The target is a GIY-YIG nuclease family protein from Bacteroidota, or possibly one domain of it. Its sequence is: MSYKVFVLYSHLHDRLFVGYTTSLTDYMITMNVMESDNPLYEFRPWTLIHMELFVAEEEALIRDGFLKQEIGQNYIRREVLPMFDFGS

The site centres on an exposed helix, flanked by an acidic loop and a largely hydrophobic patch built from a strand and nearby residues. The binder is a nanobody, numbered sequentially rather than by an antibody scheme, and it starts as: QLQLVESGGGLVQPGGSLRLSCEASGFTFSLAWMGWYRQAPGKQRELVAYITLLGNTYYADSVKGRFTISRDNAKNTVYLQMNSLRPEDTAIYYCAKLQLTWDNLVPSYWGKGTPVTVSS

Modelled complex:
Amino acid sequence: MSYKVFVLYSHLHDRLFVGYTTSLTDYMITMNVMESDNPLYEFRPWTLIHMELFVAEEEALIRDGFLKQEIGQNYIRREVLPMFDFGS
Amino acid sequence: QLQLVESGGGLVQPGGSLRLSCEASGFTFSLAWMGWYRQAPGKQRELVAYITLLGNTYYADSVKGRFTISRDNAKNTVYLQMNSLRPEDTAIYYCAKLQLTWDNLVPSYWGKGTPVTVSS
């Protein structure tokens, strides 16, 4: 079993979401079928832009926490996001 | 109206087993992530296990190998099979509907709880 630390991007709203899970497929489906009262609903569509694998949950939690902070968010925008083209 | 009704709690000796049930209504159960939490006296409520919409599971380290979460979407019910019970498992057990938020997976609605006592 591996823990996946992942990053989703809302290109229409320029927003990042960071999470971790052992069940990424469930997470992606849930992001597409969430109820309209969910605070993440208005930011759809969410696109997976980054994923890192960890064997230990503790390491995944540390990475998740880092990527949620300003330093981690800036890293994502500087190093990860430019590799994607969302058109216009 | 959202409703979660737990049952199956009780008094059991160490090494014993209990099966908790949580019947849900008021939302699309088959699309929801469902969880079991517990709260011992004087302690914070802690996650015990959760199950995703596709049936993938997570367990707290303290219950791995002893507890099994499952779901029956036809009955809108989530279960917690608790085996090899220990006195430290004594708590009120709560069913929860989970929601994905900016702060990851968190409970969005709680049942009223079902008490479990493990004592000789």

Every structure and binding outcome here is computed, not measured.

At the start, the binder's Thr52, Leu53, Leu54 and Asn56 in CDR2 gather around Asp26 on the target helix. Trp33 in CDR1 lies against the target's Asp26 and Tyr27 and hydrogen bonds to Thr30. In CDR3, Lys97 pairs with the target's Glu35, Leu100 rests on the helix, and Trp102 reaches the hydrophobic patch around the target's Phe17.

The first trial, L53Y in CDR2, leaves the predicted hold on the target much looser. Leu53 sits against Asp26 and Ile29 of the target helix, whereas the tyrosine variant cannot be placed with confidence. A rigid aromatic ring may fit this surface less well than a compact leucine.

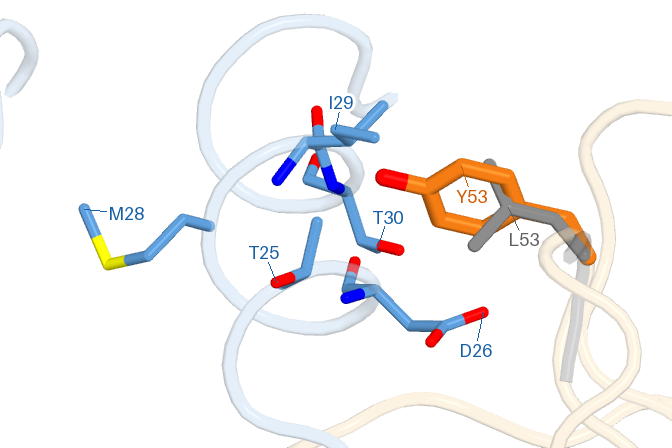
L53Y laid onto the earlier pose, with the old side chain gray, the new one orange, and target residues including Asp26, Ile29 and Thr30 blue. Throughout, dashed lines are the polar contacts of just the one model drawn; some don't hold up in repeat predictions, and the text doesn't count them.

Variant K97L+T101W, in CDR3, is predicted to lower affinity sharply. It removes the salt bridge to the target's Glu35 and puts a large indole where Thr101 only grazes the target's Phe17 and Leu40. No reliable pose results, and either mutation could be responsible.

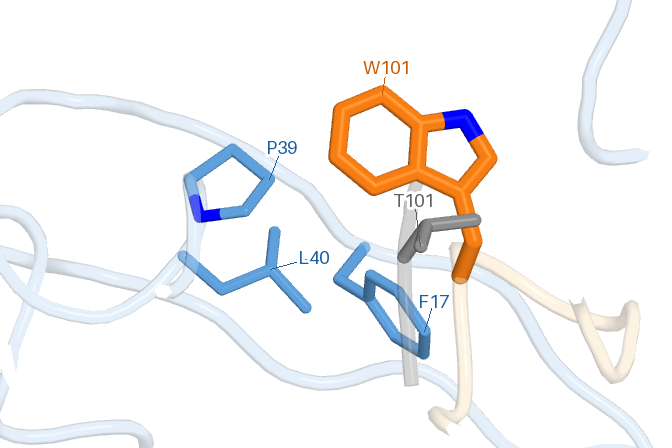
T101W laid onto the earlier pose, beside the target's Phe17, Pro39 and Leu40.

L100P+N104G, also in CDR3, greatly strengthens predicted binding. Pro100 keeps leucine's backbone hydrogen bond to the target's Asn38 and its packing against Thr30 and Met31, while trading Tyr27 for Met34. Asn104 had skimmed a broad stretch of the target, and Gly104 only brushes Tyr27. The binder's Leu105 now settles against that tyrosine, and Trp102 loses the target's Arg15.

Proline restricts the backbone and glycine frees it, so together they may seat the loop better, though their contributions cannot be separated. Both mutations go forward in the working design.

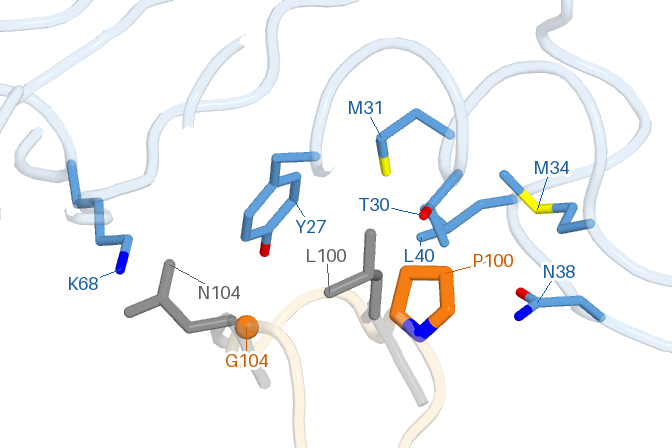
L100P+N104G among target residues including Tyr27, Thr30, Met31, Met34 and Asn38.

With W102L, the modelled grip is far looser than the working design's. Leucine still meets the target's Phe17 and Leu40 but gives up tryptophan's contacts with Phe43 and Trp46. It appears too short to span the patch, so hydrophobicity alone does not seem sufficient at this CDR3 position.

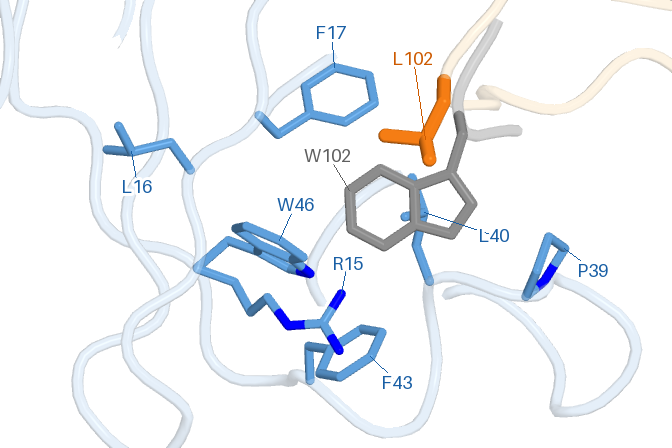
W102L at the target's Phe17, Leu40, Phe43 and Trp46.

The pair W33E+T101M is computed to be strongly affinity-lowering, and it has no dependable pose. Glutamate removes the CDR1 ring that covers the target's Asp26 and Tyr27 and bonds to Thr30, and it would bring a negative charge near Asp26. That is a plausible cause, but the methionine in CDR3 may also contribute.

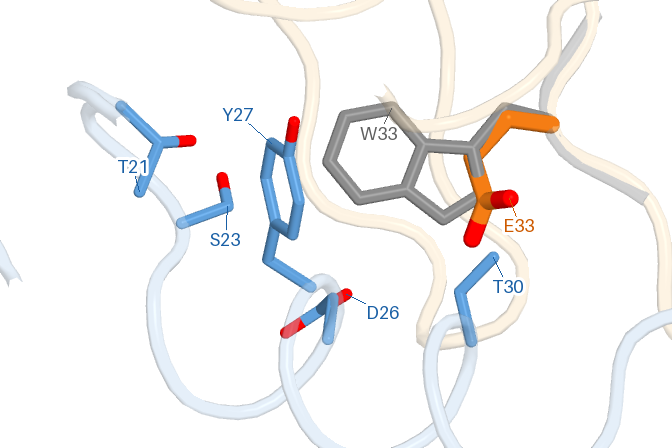
W33E overlaid on the earlier pose, near the target's Asp26, Tyr27 and Thr30.

L54I in CDR2 markedly weakens predicted binding. Leu54 touches both Asp26 and Ile29 of the target. Isoleucine keeps Asp26 and makes a backbone hydrogen bond to it but loses Ile29, while the binder's Trp102 regains the target's Arg15. Branching closer to the backbone may cost useful hydrophobic reach, although these modest changes hardly explain so large a drop.

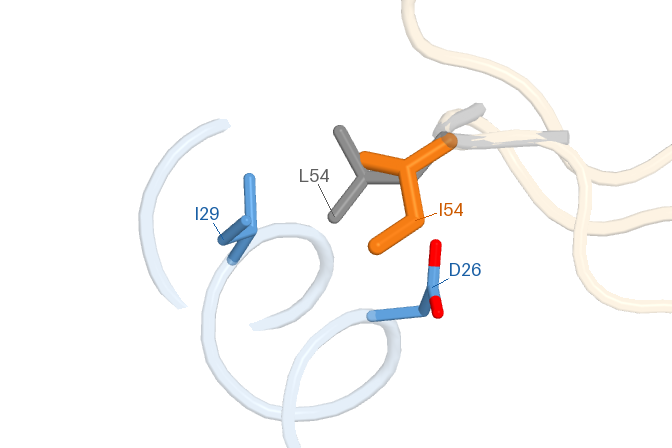
L54I beside the target's Asp26 and Ile29.

L53R leaves the binder with a much looser expected hold. A positive charge might seem to suit the target's Asp26, yet no convincing pose emerges. As with tyrosine here, the likely problem is losing leucine's compact nonpolar fit against the target's Ile29.

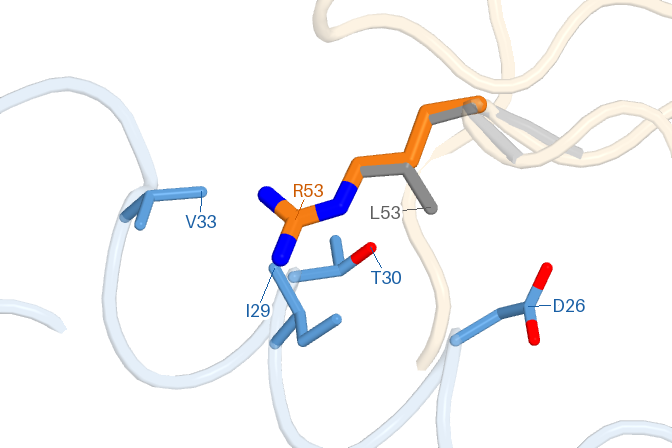
L53R laid onto the earlier pose, with the target's Asp26, Ile29, Thr30 and Val33.

Variant T101G+W102R comes out lower in predicted affinity. Gly101 stays at the margin of the interface, as threonine did. Arg102 abandons the hydrophobic packing and sits near the like charge of the target's Arg15, while its backbone hydrogen bonds to the target's Lys68. Lost packing and repulsion probably both count, though the contacts do not settle why the loss is milder than with Leu102.

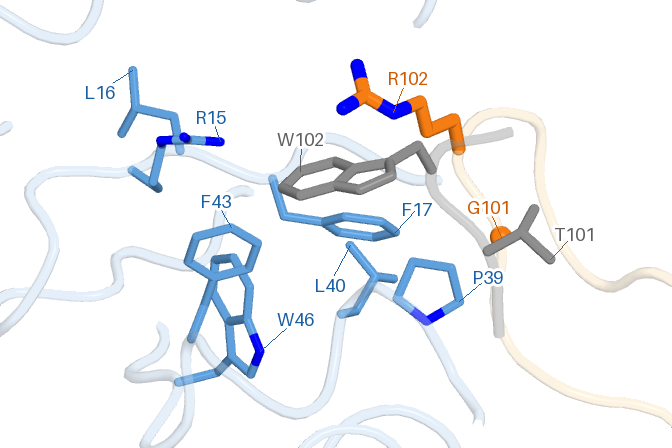
T101G+W102R with target residues including Arg15, Phe17, Leu40 and Trp46.

Putting P100L+W102Y into the binder greatly weakens computed binding. It restores the starting leucine at position 100 and offers the target's hydrophobic patch a smaller, more polar ring. The pose is too uncertain to show whether loop shape or patch coverage suffers more.

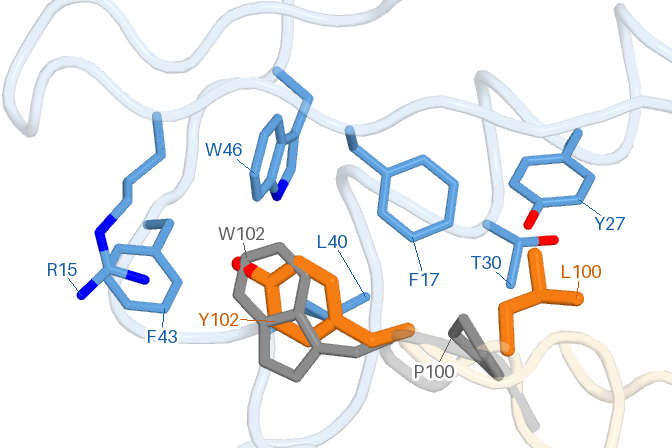
P100L+W102Y with target residues including Phe17, Tyr27, Thr30 and Trp46.

After L53P+W102Y, the predicted hold is far looser, and no trustworthy placement remains. Proline removes the leucine that meets the target's Asp26 and Ile29 and may distort CDR2, while tyrosine shrinks the aromatic surface in CDR3. Both Tyr102 variants carry a second mutation, so tyrosine's own effect is unresolved.

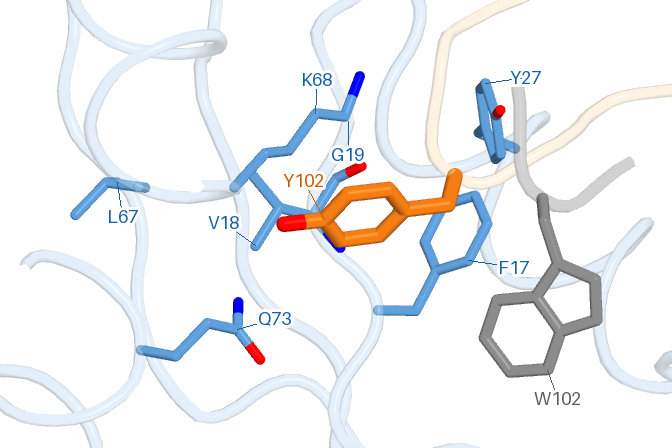
W102Y overlaid on the earlier pose, with target residues including Phe17, Tyr27, Leu67 and Lys68.

Variant P100F+T101I is modelled as strongly affinity-lowering. Phe100 keeps the backbone bond to the target's Asn38 but exchanges Met34 for Tyr27, recreating the contacts of the starting leucine. The binder's Leu105 loses its packing against that tyrosine, Trp102 picks up the target's Arg15, and Ile101 remains peripheral. A bulky residue at 100 may compete with Leu105 for the same surface, though the isoleucine cannot be excluded as a cause.

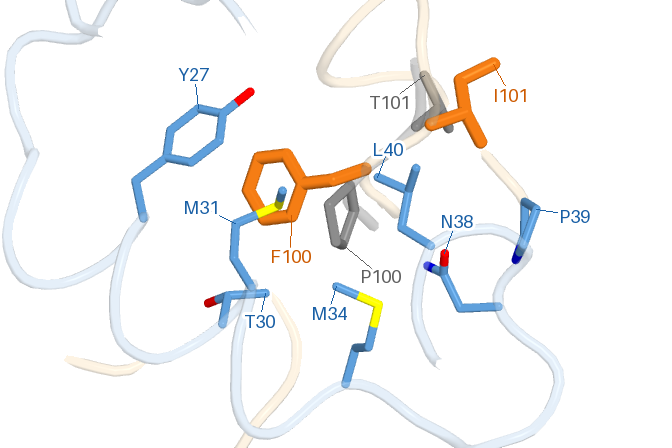
P100F+T101I near the target's Tyr27, Met31, Met34, Asn38 and Leu40.

G104W in CDR3 severely weakens predicted binding. Glycine barely reaches the target's Tyr27, whereas tryptophan makes new contacts with the target's Gly19 and Tyr20. The added surface evidently does not compensate, which suggests that the loop benefits from glycine's small size or backbone freedom.

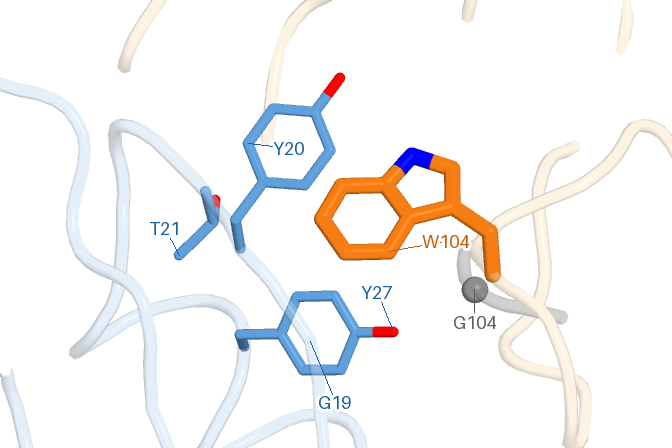
G104W beside the target's Gly19, Tyr20, Thr21 and Tyr27.

T52D+L54H in CDR2 loosens the modelled hold. In the working design, Thr52 hydrogen bonds to the target's Asp26 and Leu54 lies against the same helix. The variant adopts a different pose, in which His54 bonds to the target's Glu52 and rests against its Phe54, while Asp52 grazes the target's Leu53. Repulsion between the new aspartate and Asp26 could help push CDR2 away from its original site.

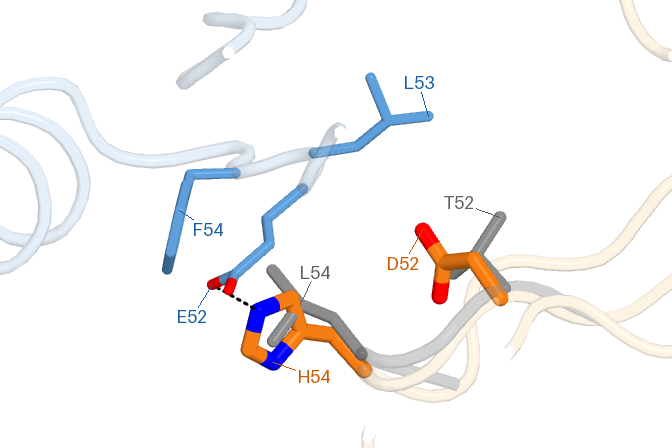
T52D+L54H with the old binder laid onto the new pose, beside the target's Glu52, Leu53 and Phe54.

Variant T28K, in CDR1, is predicted to enhance affinity. Thr28 only brushes the target's Glu35, and Lys28 has no persistent target contact at all. Elsewhere, the binder's Trp102 regains the target's Arg15 and Pro100 loses the target's Met31. These contacts do not explain the gain, though longer-range attraction to the acidic surface is possible. Lys28 joins the working design.

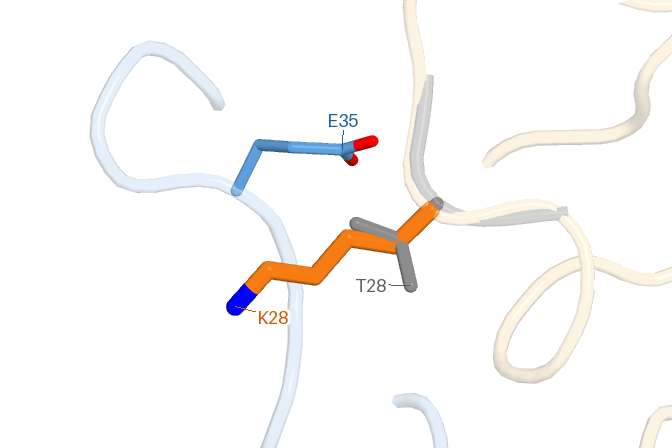
T28K with the target's Glu35.

T52V+G104Y weakens expected binding by a wide margin and leaves the pose undetermined. Valine resembles threonine in shape but lacks the hydroxyl suited to bonding with the target's Asp26, and tyrosine again puts bulk at position 104 in CDR3. Either could account for the result.

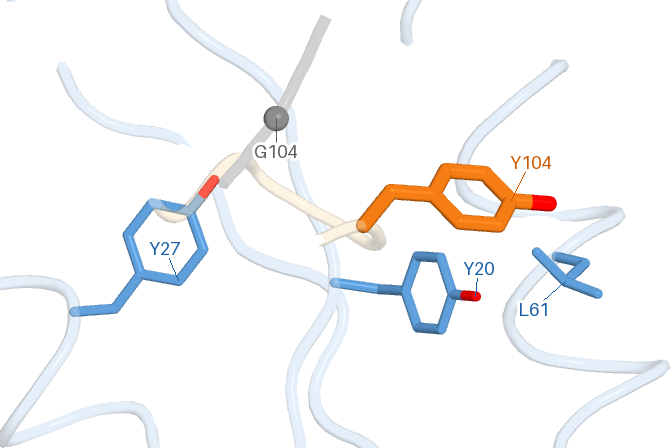
G104Y laid onto the earlier pose, with the target's Tyr20, Tyr27 and Leu61.

Q99H in CDR3 leaves the predicted hold about as it was. Both side chains only skim the target's Asn38, consistent with a peripheral position. The binder's Pro100 recovers the target's Met31 without evident benefit, and the working design keeps Gln99.

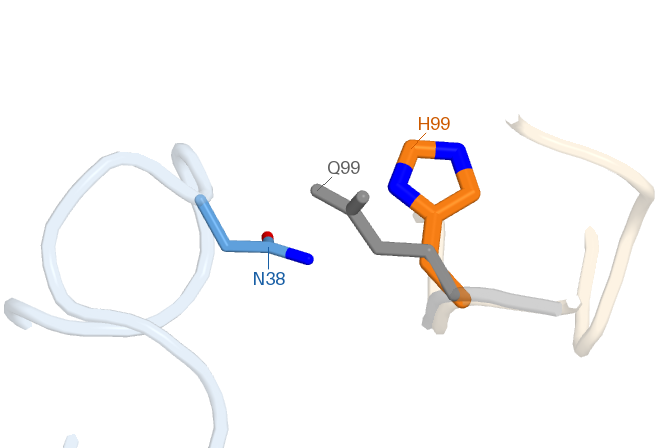
Q99H beside the target's Asn38.

Variant W33N+L105N has much lower computed affinity. Trp33 in CDR1 and Leu105 in CDR3 both lie against the target's Tyr27, and the Leu105 backbone also hydrogen bonds to it. With asparagines there is no credible pose, perhaps because small polar side chains cannot cover that ring, though neither mutation is tested alone.

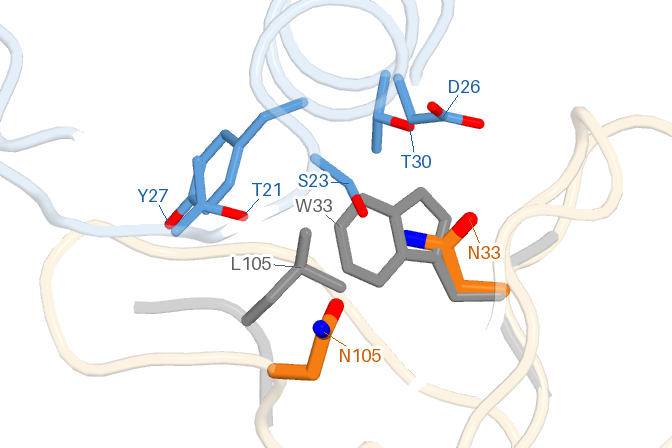
W33N+L105N overlaid on the earlier pose, near the target's Asp26, Tyr27 and Thr30.

The best design of the series carries T28K+L100P+N104G and is predicted to bind far better than the start. Its sequence is: QLQLVESGGGLVQPGGSLRLSCEASGFKFSLAWMGWYRQAPGKQRELVAYITLLGNTYYADSVKGRFTISRDNAKNTVYLQMNSLRPEDTAIYYCAKLQPTWDGLVPSYWGKGTPVTVSS

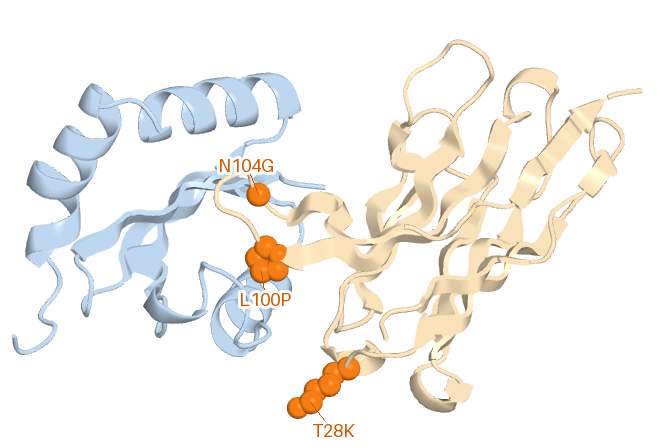
The whole final complex, with the target pale blue, the binder pale orange, and side chains that differ from the start as orange spheres.

The predictions favor a binder that holds the helix and the hydrophobic patch together. In the confidently modelled final interface, the binder's Thr52, Asn56 and Leu54 backbone hydrogen bond to the target's Asp26, while leucines at 53 and 54 cover its Ile29. The binder's Trp33 and Leu105 supply broad nonpolar surfaces for the target's Tyr27, and Lys97 answers the charge of its Glu35. Tryptophan is the preferred residue at binder position 102, where it spans the target's Phe17, Leu40, Phe43 and Trp46.

Around those contacts, the predictions favor Pro100 together with Gly104 in CDR3, and a lysine at the edge of CDR1. The clearest things to avoid are tyrosine or arginine at 53, isoleucine at 54, leucine at 102 and a large ring at 104. Paired mutations also argue, less directly, against bulk at 100 and against acidic side chains facing the target's Asp26.